Side-chain changes in a nanobody against a bacterial phosphohistidine phosphatase

The target is a bacterial phosphohistidine phosphatase.

Target sequence: MRHAKSAYPEGVADHDRPLAPRGQREAGLAGDWLRGQLPTIDLVLCSTATRTRETLARTGIDAPVRYVDRLYDSTPGIVIDEINGVGDEVRTLLVVGHEPTTSALALALADPETTNSDAAERISMKFPTSAMAMLRLNGSWADLELGSAQLVDFHVPR

Starting nanobody, numbered sequentially along the chain: EVQLVESGGGVVQPGRSLRLSCAASGFTVSNHFMHWVRQAPGKGLEWIGNIFWKDITVYNPSLKSLVTISRDDSTNTLYLQMNSLRAEDTAIYYCARRGYDDGSPNDDNDFLYWGKGTLVTVSS

Predicted complex (target, then binder):
Amino acid sequence: MRHAKSAYPEGVADHDRPLAPRGQREAGLAGDWLRGQLPTIDLVLCSTATRTRETLARTGIDAPVRYVDRLYDSTPGIVIDEINGVGDEVRTLLVVGHEPTTSALALALADPETTNSDAAERISMKFPTSAMAMLRLNGSWADLELGSAQLVDFHVPR
Amino acid sequence: EVQLVESGGGVVQPGRSLRLSCAASGFTVSNHFMHWVRQAPGKGLEWIGNIFWKDITVYNPSLKSLVTISRDDSTNTLYLQMNSLRAEDTAIYYCARRGYDDGSPNDDNDFLYWGKGTLVTVSS
């Protein structure tokens, strides 16, 4: 999930930028969609940035949260390393992060043979704030690598 | 200042191959999603594909067998290789950098940086 639409208040560092009013509403819509479509989230990996924390809070998701500094200004490789440390008791993981890493991660993990091509094209074009890419893993979290997942869906809560 | 300059267009016979170039300045191409897009006369924009992190590419499924996107990080240049050109491949070809925005009042859903395009004409 990419964080929701953020504000640019004067004198605020990038890491500390809060959500804009639109972002607050759209993060709520994302939470509603997740509750209607997915099984319960078992763990959240969330960037330490204010906008990702506020996004997660506005979703209303009730799950254990791991706040990870490395998800701020990250790469797909760093995010995969963090996911590789997730225990096998977790069935459904949510990652809340930033562009361009959310797009790059979704497309890098996707197996080109099994991927939803419409989702891949949409993600390639743009990954809007509050949007979510859904991937299915066939193996353990420790075995997640480039091309090892199925990109199933892409949802933009508007 | 971000600039994208396409080159390598021109008149080419059907069945031939052509390689387009996109010279980038003001940023490092390997740090961004870079795209090729075309517009045939009187038609809308058609997305060709992209290249991003570790040279991973995604193509328009209808064009996948006809095109190859690559880049040279040492020259900061994007390439589009096109094979077995047809009359319907006549278009203005653009390179673009995908924009992303973390809360600007402007739309964060579109390409923010475009080249001027290079015309490819496929004709006998």

All structures and outcomes here are computed rather than measured, so experiments might show different effects on binding.

The first mutant puts aspartate in place of the nanobody's Phe33, in CDR1, and is predicted to weaken binding greatly. In the parent, meaning the best design so far, this ring rests against the target's Pro100, Ser103, Ala104 and Leu107. The mutant has no reliable bound structure, probably because a short, charged side chain suits this largely nonpolar helical patch poorly.

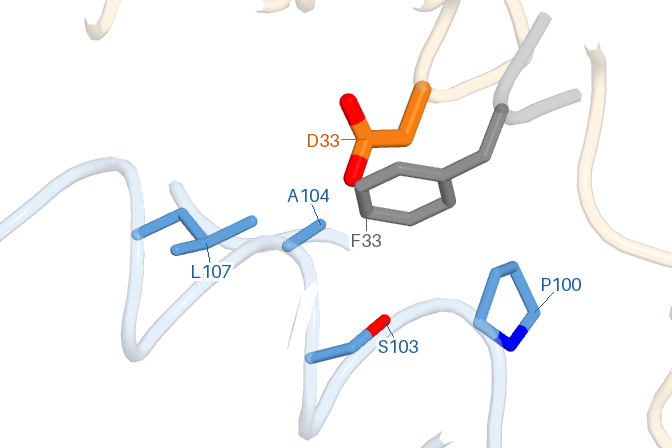
Aspartate in place of Phe33 near the target's Pro100, Ser103, Ala104 and Leu107, with the old side chain gray, the new one orange and target residues blue. Here and below, any dashes link polar atoms that lie close in one sampled model; the text counts only contacts that most of the models share.

Serine in place of Phe33 is predicted to be severely damaging too, and again the nanobody cannot be placed with confidence. Serine is neutral, so charge alone cannot explain both results. The likelier common cause is loss of the broad hydrophobic ring, and Phe33 stays.

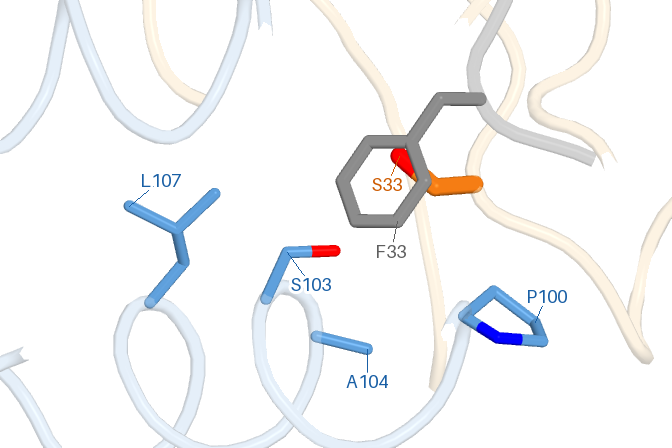
Serine in place of Phe33, beside the target's Pro100, Ser103, Ala104 and Leu107.

With phenylalanine in place of Arg98, in CDR3, predicted binding weakens sharply. The parent's arginine forms a salt bridge with the target's Glu99, hydrogen bonds to its Ser103 and the backbone of Ile123 and Ser124, and lies against Lys126. A phenyl ring can supply none of those polar bonds, which may be why no dependable complex emerges.

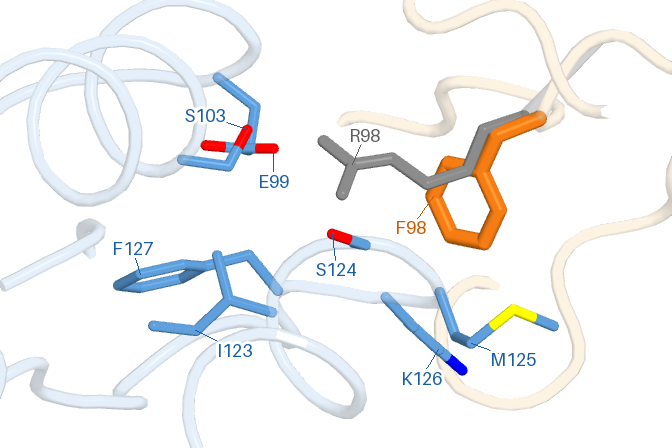
Phenylalanine in place of Arg98, among the target's Glu99, Ser103, Ile123, Ser124 and Lys126.

Tyrosine in place of Arg98 is predicted to be damaging, though less so than phenylalanine. Its placement is also uncertain, so contacts cannot explain the difference. Neither ring offers arginine's positive charge or its spread of hydrogen bond donors, and the parent keeps Arg98.

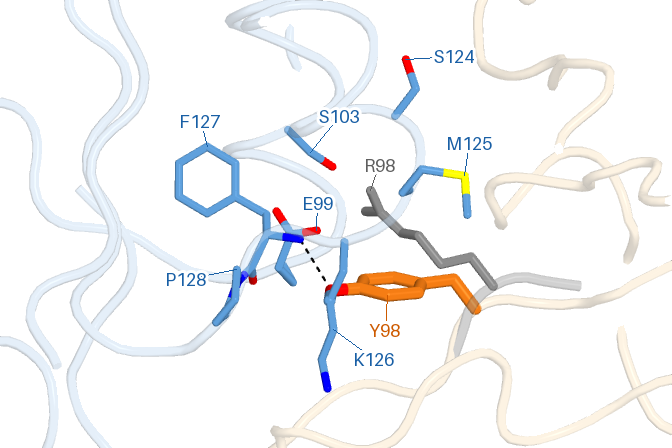
Tyrosine in place of Arg98, among the target's Glu99, Ser103, Ser124 and Lys126.

Glutamine in place of His35, in CDR1, is predicted to be tolerated. Histidine sits against the target's Ser124 and hydrogen bonds to its backbone, whereas glutamine only grazes it. The nanobody's Phe111 also loses contact with the target's Met125. These interactions appear dispensable, but with nothing gained the parent stands.

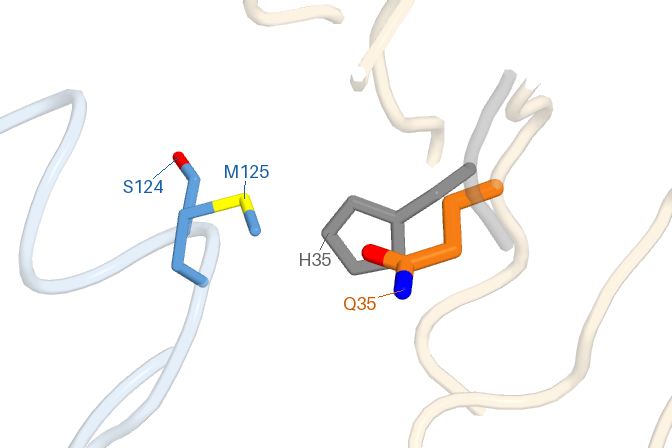
Glutamine in place of His35, next to the target's Ser124 and Met125.

Serine in place of Asp101, in CDR3, is predicted to strengthen binding, and this mutant becomes the parent. The residue's backbone still hydrogen bonds to the target's Arg2, while aspartate's bond to the target's Tyr8 disappears. These contacts do not explain the gain. Possibly an aspartate-rich loop benefits from carrying less negative charge.

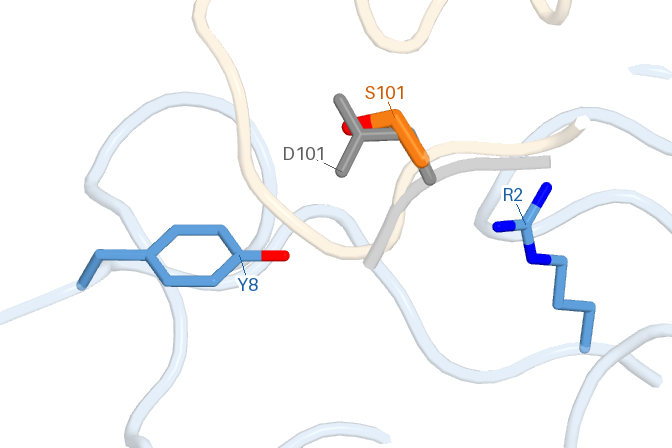
Serine in place of Asp101, with the target's Arg2 and Tyr8.

Putting phenylalanine in place of Leu112, in CDR3, is predicted to be advantageous, and the change is carried forward. Leucine hardly reaches the target's Met125, but the larger ring settles against it, and aromatic rings generally pair well with methionine. That seems to outweigh losses elsewhere: Arg98 leaves the target's Lys126, and the nanobody's Asp102 loses its hydrogen bond to the target's His3 and its salt bridge with Arg51.

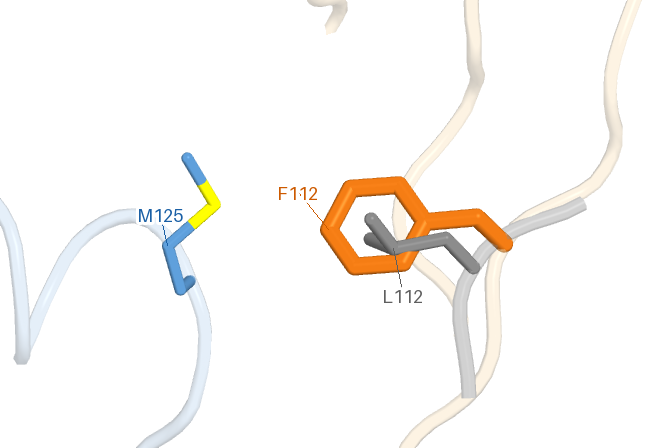
Phenylalanine in place of Leu112, beside the target's Met125.

Glutamate in place of Asp110, in CDR3, leaves predicted binding about the same. Both acids lie against the target's Lys126, and the longer one adds a salt bridge with its Arg2. Such a bridge may only repay the cost of shedding water and restraining a flexible side chain. Asp110 remains.

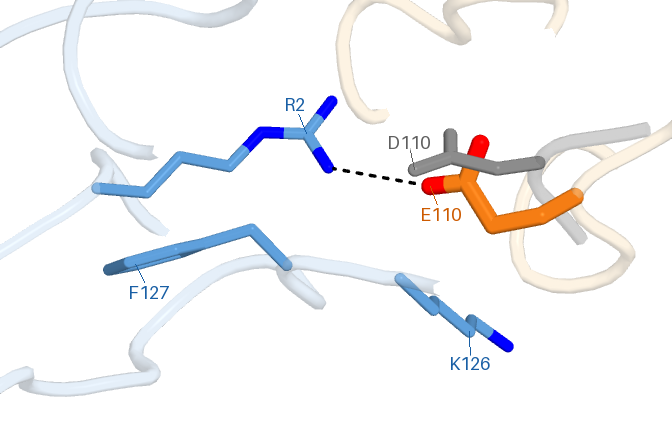
Glutamate in place of Asp110, near the target's Arg2, Lys126 and Phe127.

Alanine in place of Phe112 is predicted to weaken binding. Its methyl group makes no lasting contact with the target, so the packing on Met125 goes, although the nanobody's Asp102 regains its bridge to the target's Arg51. Together, alanine, leucine and phenylalanine suggest that covering Met125 is what matters here, and Phe112 is retained.

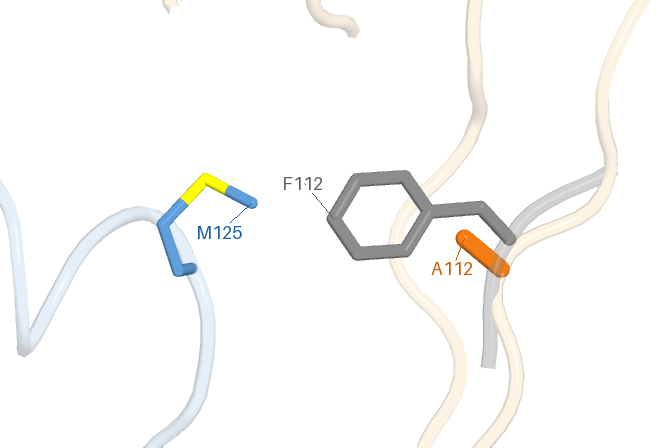
Alanine in place of Phe112, beside the target's Met125.

The next mutant combines glycine in place of Asp102, alanine in place of Gly103 and serine in place of Asp110, all in CDR3, and is predicted to be severely damaging. In the parent, Asp102 brushes the target's Arg2, His3, Ser6, Tyr8 and Arg17, and Gly103 skims its Lys5 and Arg17. Now the backbones of the nanobody's Gly102 and Ser104 hydrogen bond to Tyr8, which Ala103 just reaches. Ser110 stays against the target's Lys126 and bonds to the Met125 backbone, while the nanobody's Asp108 gains a salt bridge with the target's Arg158.

These added bonds do not account for the outcome. Removing acids near basic target residues or stiffening the loop at position 103 could be responsible, but no single change can be blamed, and none is kept.

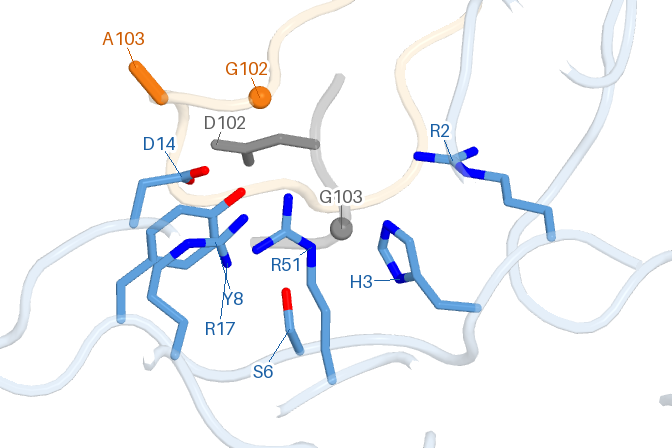
Glycine in place of Asp102 and alanine in place of Gly103, near the target's Arg2, His3, Tyr8 and Arg17.

Isoleucine in place of Phe52, in CDR2, is predicted to be tolerated. It covers the target's Ala104 and Leu107 as the ring does, suggesting that hydrophobic bulk is enough here. Elsewhere, Arg98 returns to the target's Lys126, while the nanobody's Asp108 loses a backbone hydrogen bond to that lysine. The parent is unchanged.

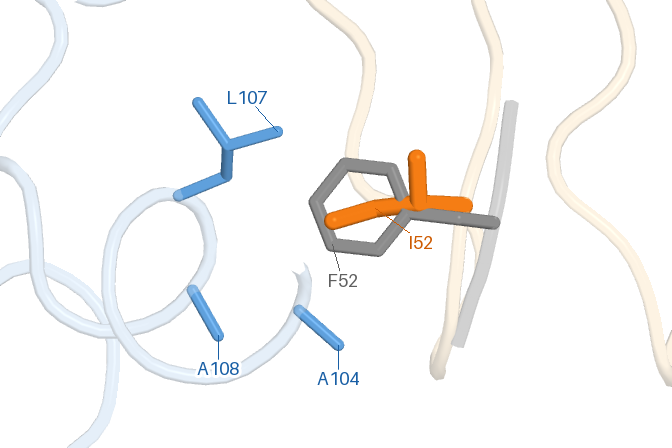
Isoleucine in place of Phe52, with the target's Ala104, Leu107 and Ala108.

For phenylalanine in place of Tyr100, in CDR3, the predicted effect is neutral. Either ring lies against the target's Glu99 and Pro100, so the hydroxyl seems to add little. The nanobody's Asp108 loses its bonds to the target's Arg22 and Lys126 at no evident cost. Tyr100 stays.

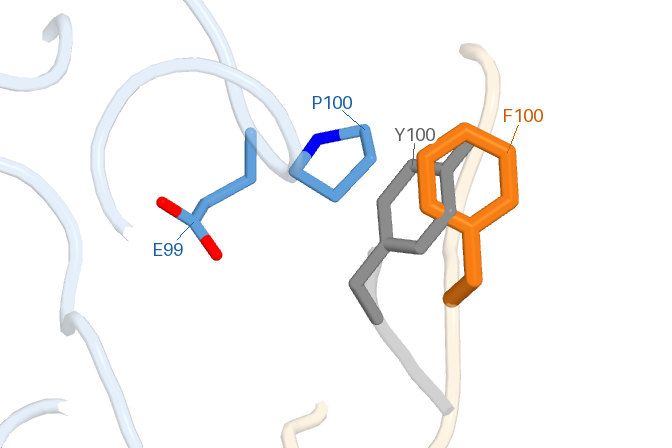
Phenylalanine in place of Tyr100, beside the target's Glu99 and Pro100.

Together, tryptophan in place of Phe33, phenylalanine in place of Trp53 and tyrosine in place of Asp110 are predicted to weaken binding greatly. In the parent, Phe33 meets the target's Ser103, Ala104 and Leu107; Trp53, in CDR2, spans its Pro76, Gly77, Ala108 and Leu146; and Asp110 touches its Lys126. The mutant yields no trustworthy complex and is set aside. Crowding at 33, reduced coverage at 53 and lost charge at 110 are plausible causes that cannot be separated.

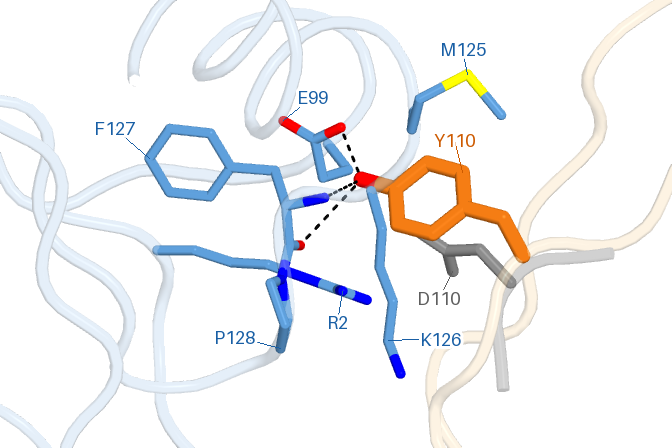
Tyrosine in place of Asp110, near the target's Arg2, Glu99, Met125 and Lys126.

A mutant with isoleucine in place of Val29, in CDR1, plus serine in place of Gly103 and serine in place of Phe111, in CDR3, is predicted to be advantageous and becomes the parent. Positions 29 and 111 have no persistent target contact before or after. Position 103 shifts from lightly touching the target's Lys5 and Arg17 to brushing its Tyr8 and Arg17, and neighboring Asp102 recovers its hydrogen bond to the target's His3. The benefit may come indirectly through loop shape, and the credit belongs to the whole set.

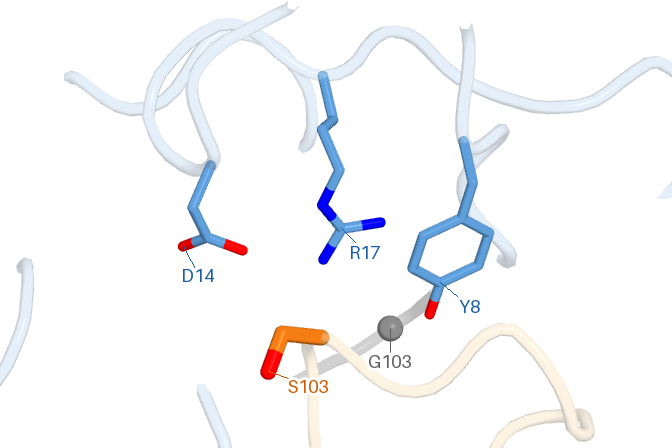
Serine in place of Gly103, with the old nanobody laid onto the new pose near the target's Tyr8, Asp14 and Arg17.

Glutamine in place of Asn50, in CDR2, is predicted to be tolerated. Both amides hydrogen bond to the target's Ser124, and glutamine also leans against it. The nanobody's Phe52, Arg98 and Asp102 gain contact with the target's Ala108, Lys126 and His98, respectively, without a clear benefit. Either amide appears to serve, and Asn50 remains.

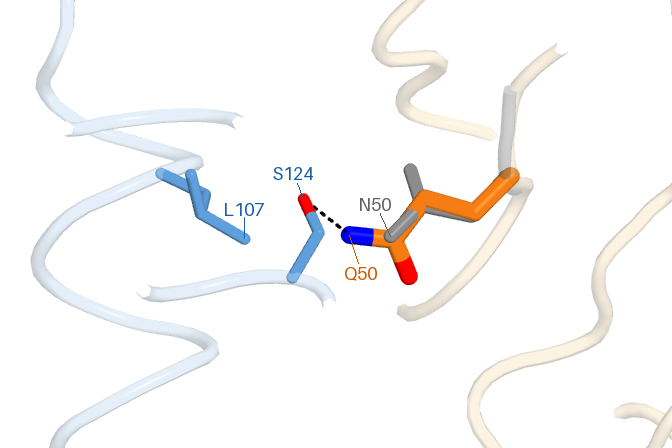
Glutamine in place of Asn50, with the target's Leu107 and Ser124.

The best design overall differs from the start by Ile29, Ser101, Ser103, Ser111 and Phe112, and is predicted to bind far better, with a confidently modelled interface.

Final nanobody: EVQLVESGGGVVQPGRSLRLSCAASGFTISNHFMHWVRQAPGKGLEWIGNIFWKDITVYNPSLKSLVTISRDDSTNTLYLQMNSLRAEDTAIYYCARRGYSDSSPNDDNDSFYWGKGTLVTVSS

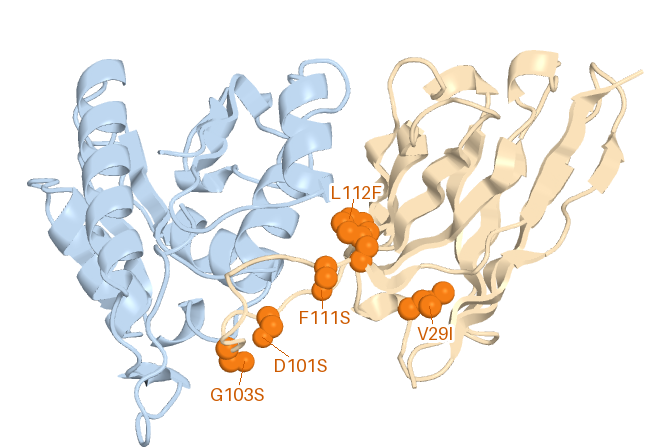
The whole final complex, with the target pale blue, the nanobody pale orange and side chains that differ from the start as orange spheres.

The predictions favor a binder that covers the target's helical patch around Ala104, Leu107 and Ala108 with hydrophobic side chains: phenylalanine at 33, phenylalanine or isoleucine at 52, and probably tryptophan at 53, which is never changed alone. They also favor arginine at 98, pairing with the target's Glu99 and nearby backbone, and phenylalanine at 112, reaching its Met125.

In CDR3, serine is preferred to aspartate at 101, while Asp102 in the final model forms salt bridges with the target's Arg2 and Arg51. The nanobody's Ile29, Ser103 and Ser111 are favored as a group, and positions 35, 50, 100 and 110 accept conservative changes. The changes to avoid are small polar or acidic residues at 33, aromatic rings at 98, a very short side chain at 112, and the combined removal of the acids at 102 and 110 with alanine at 103.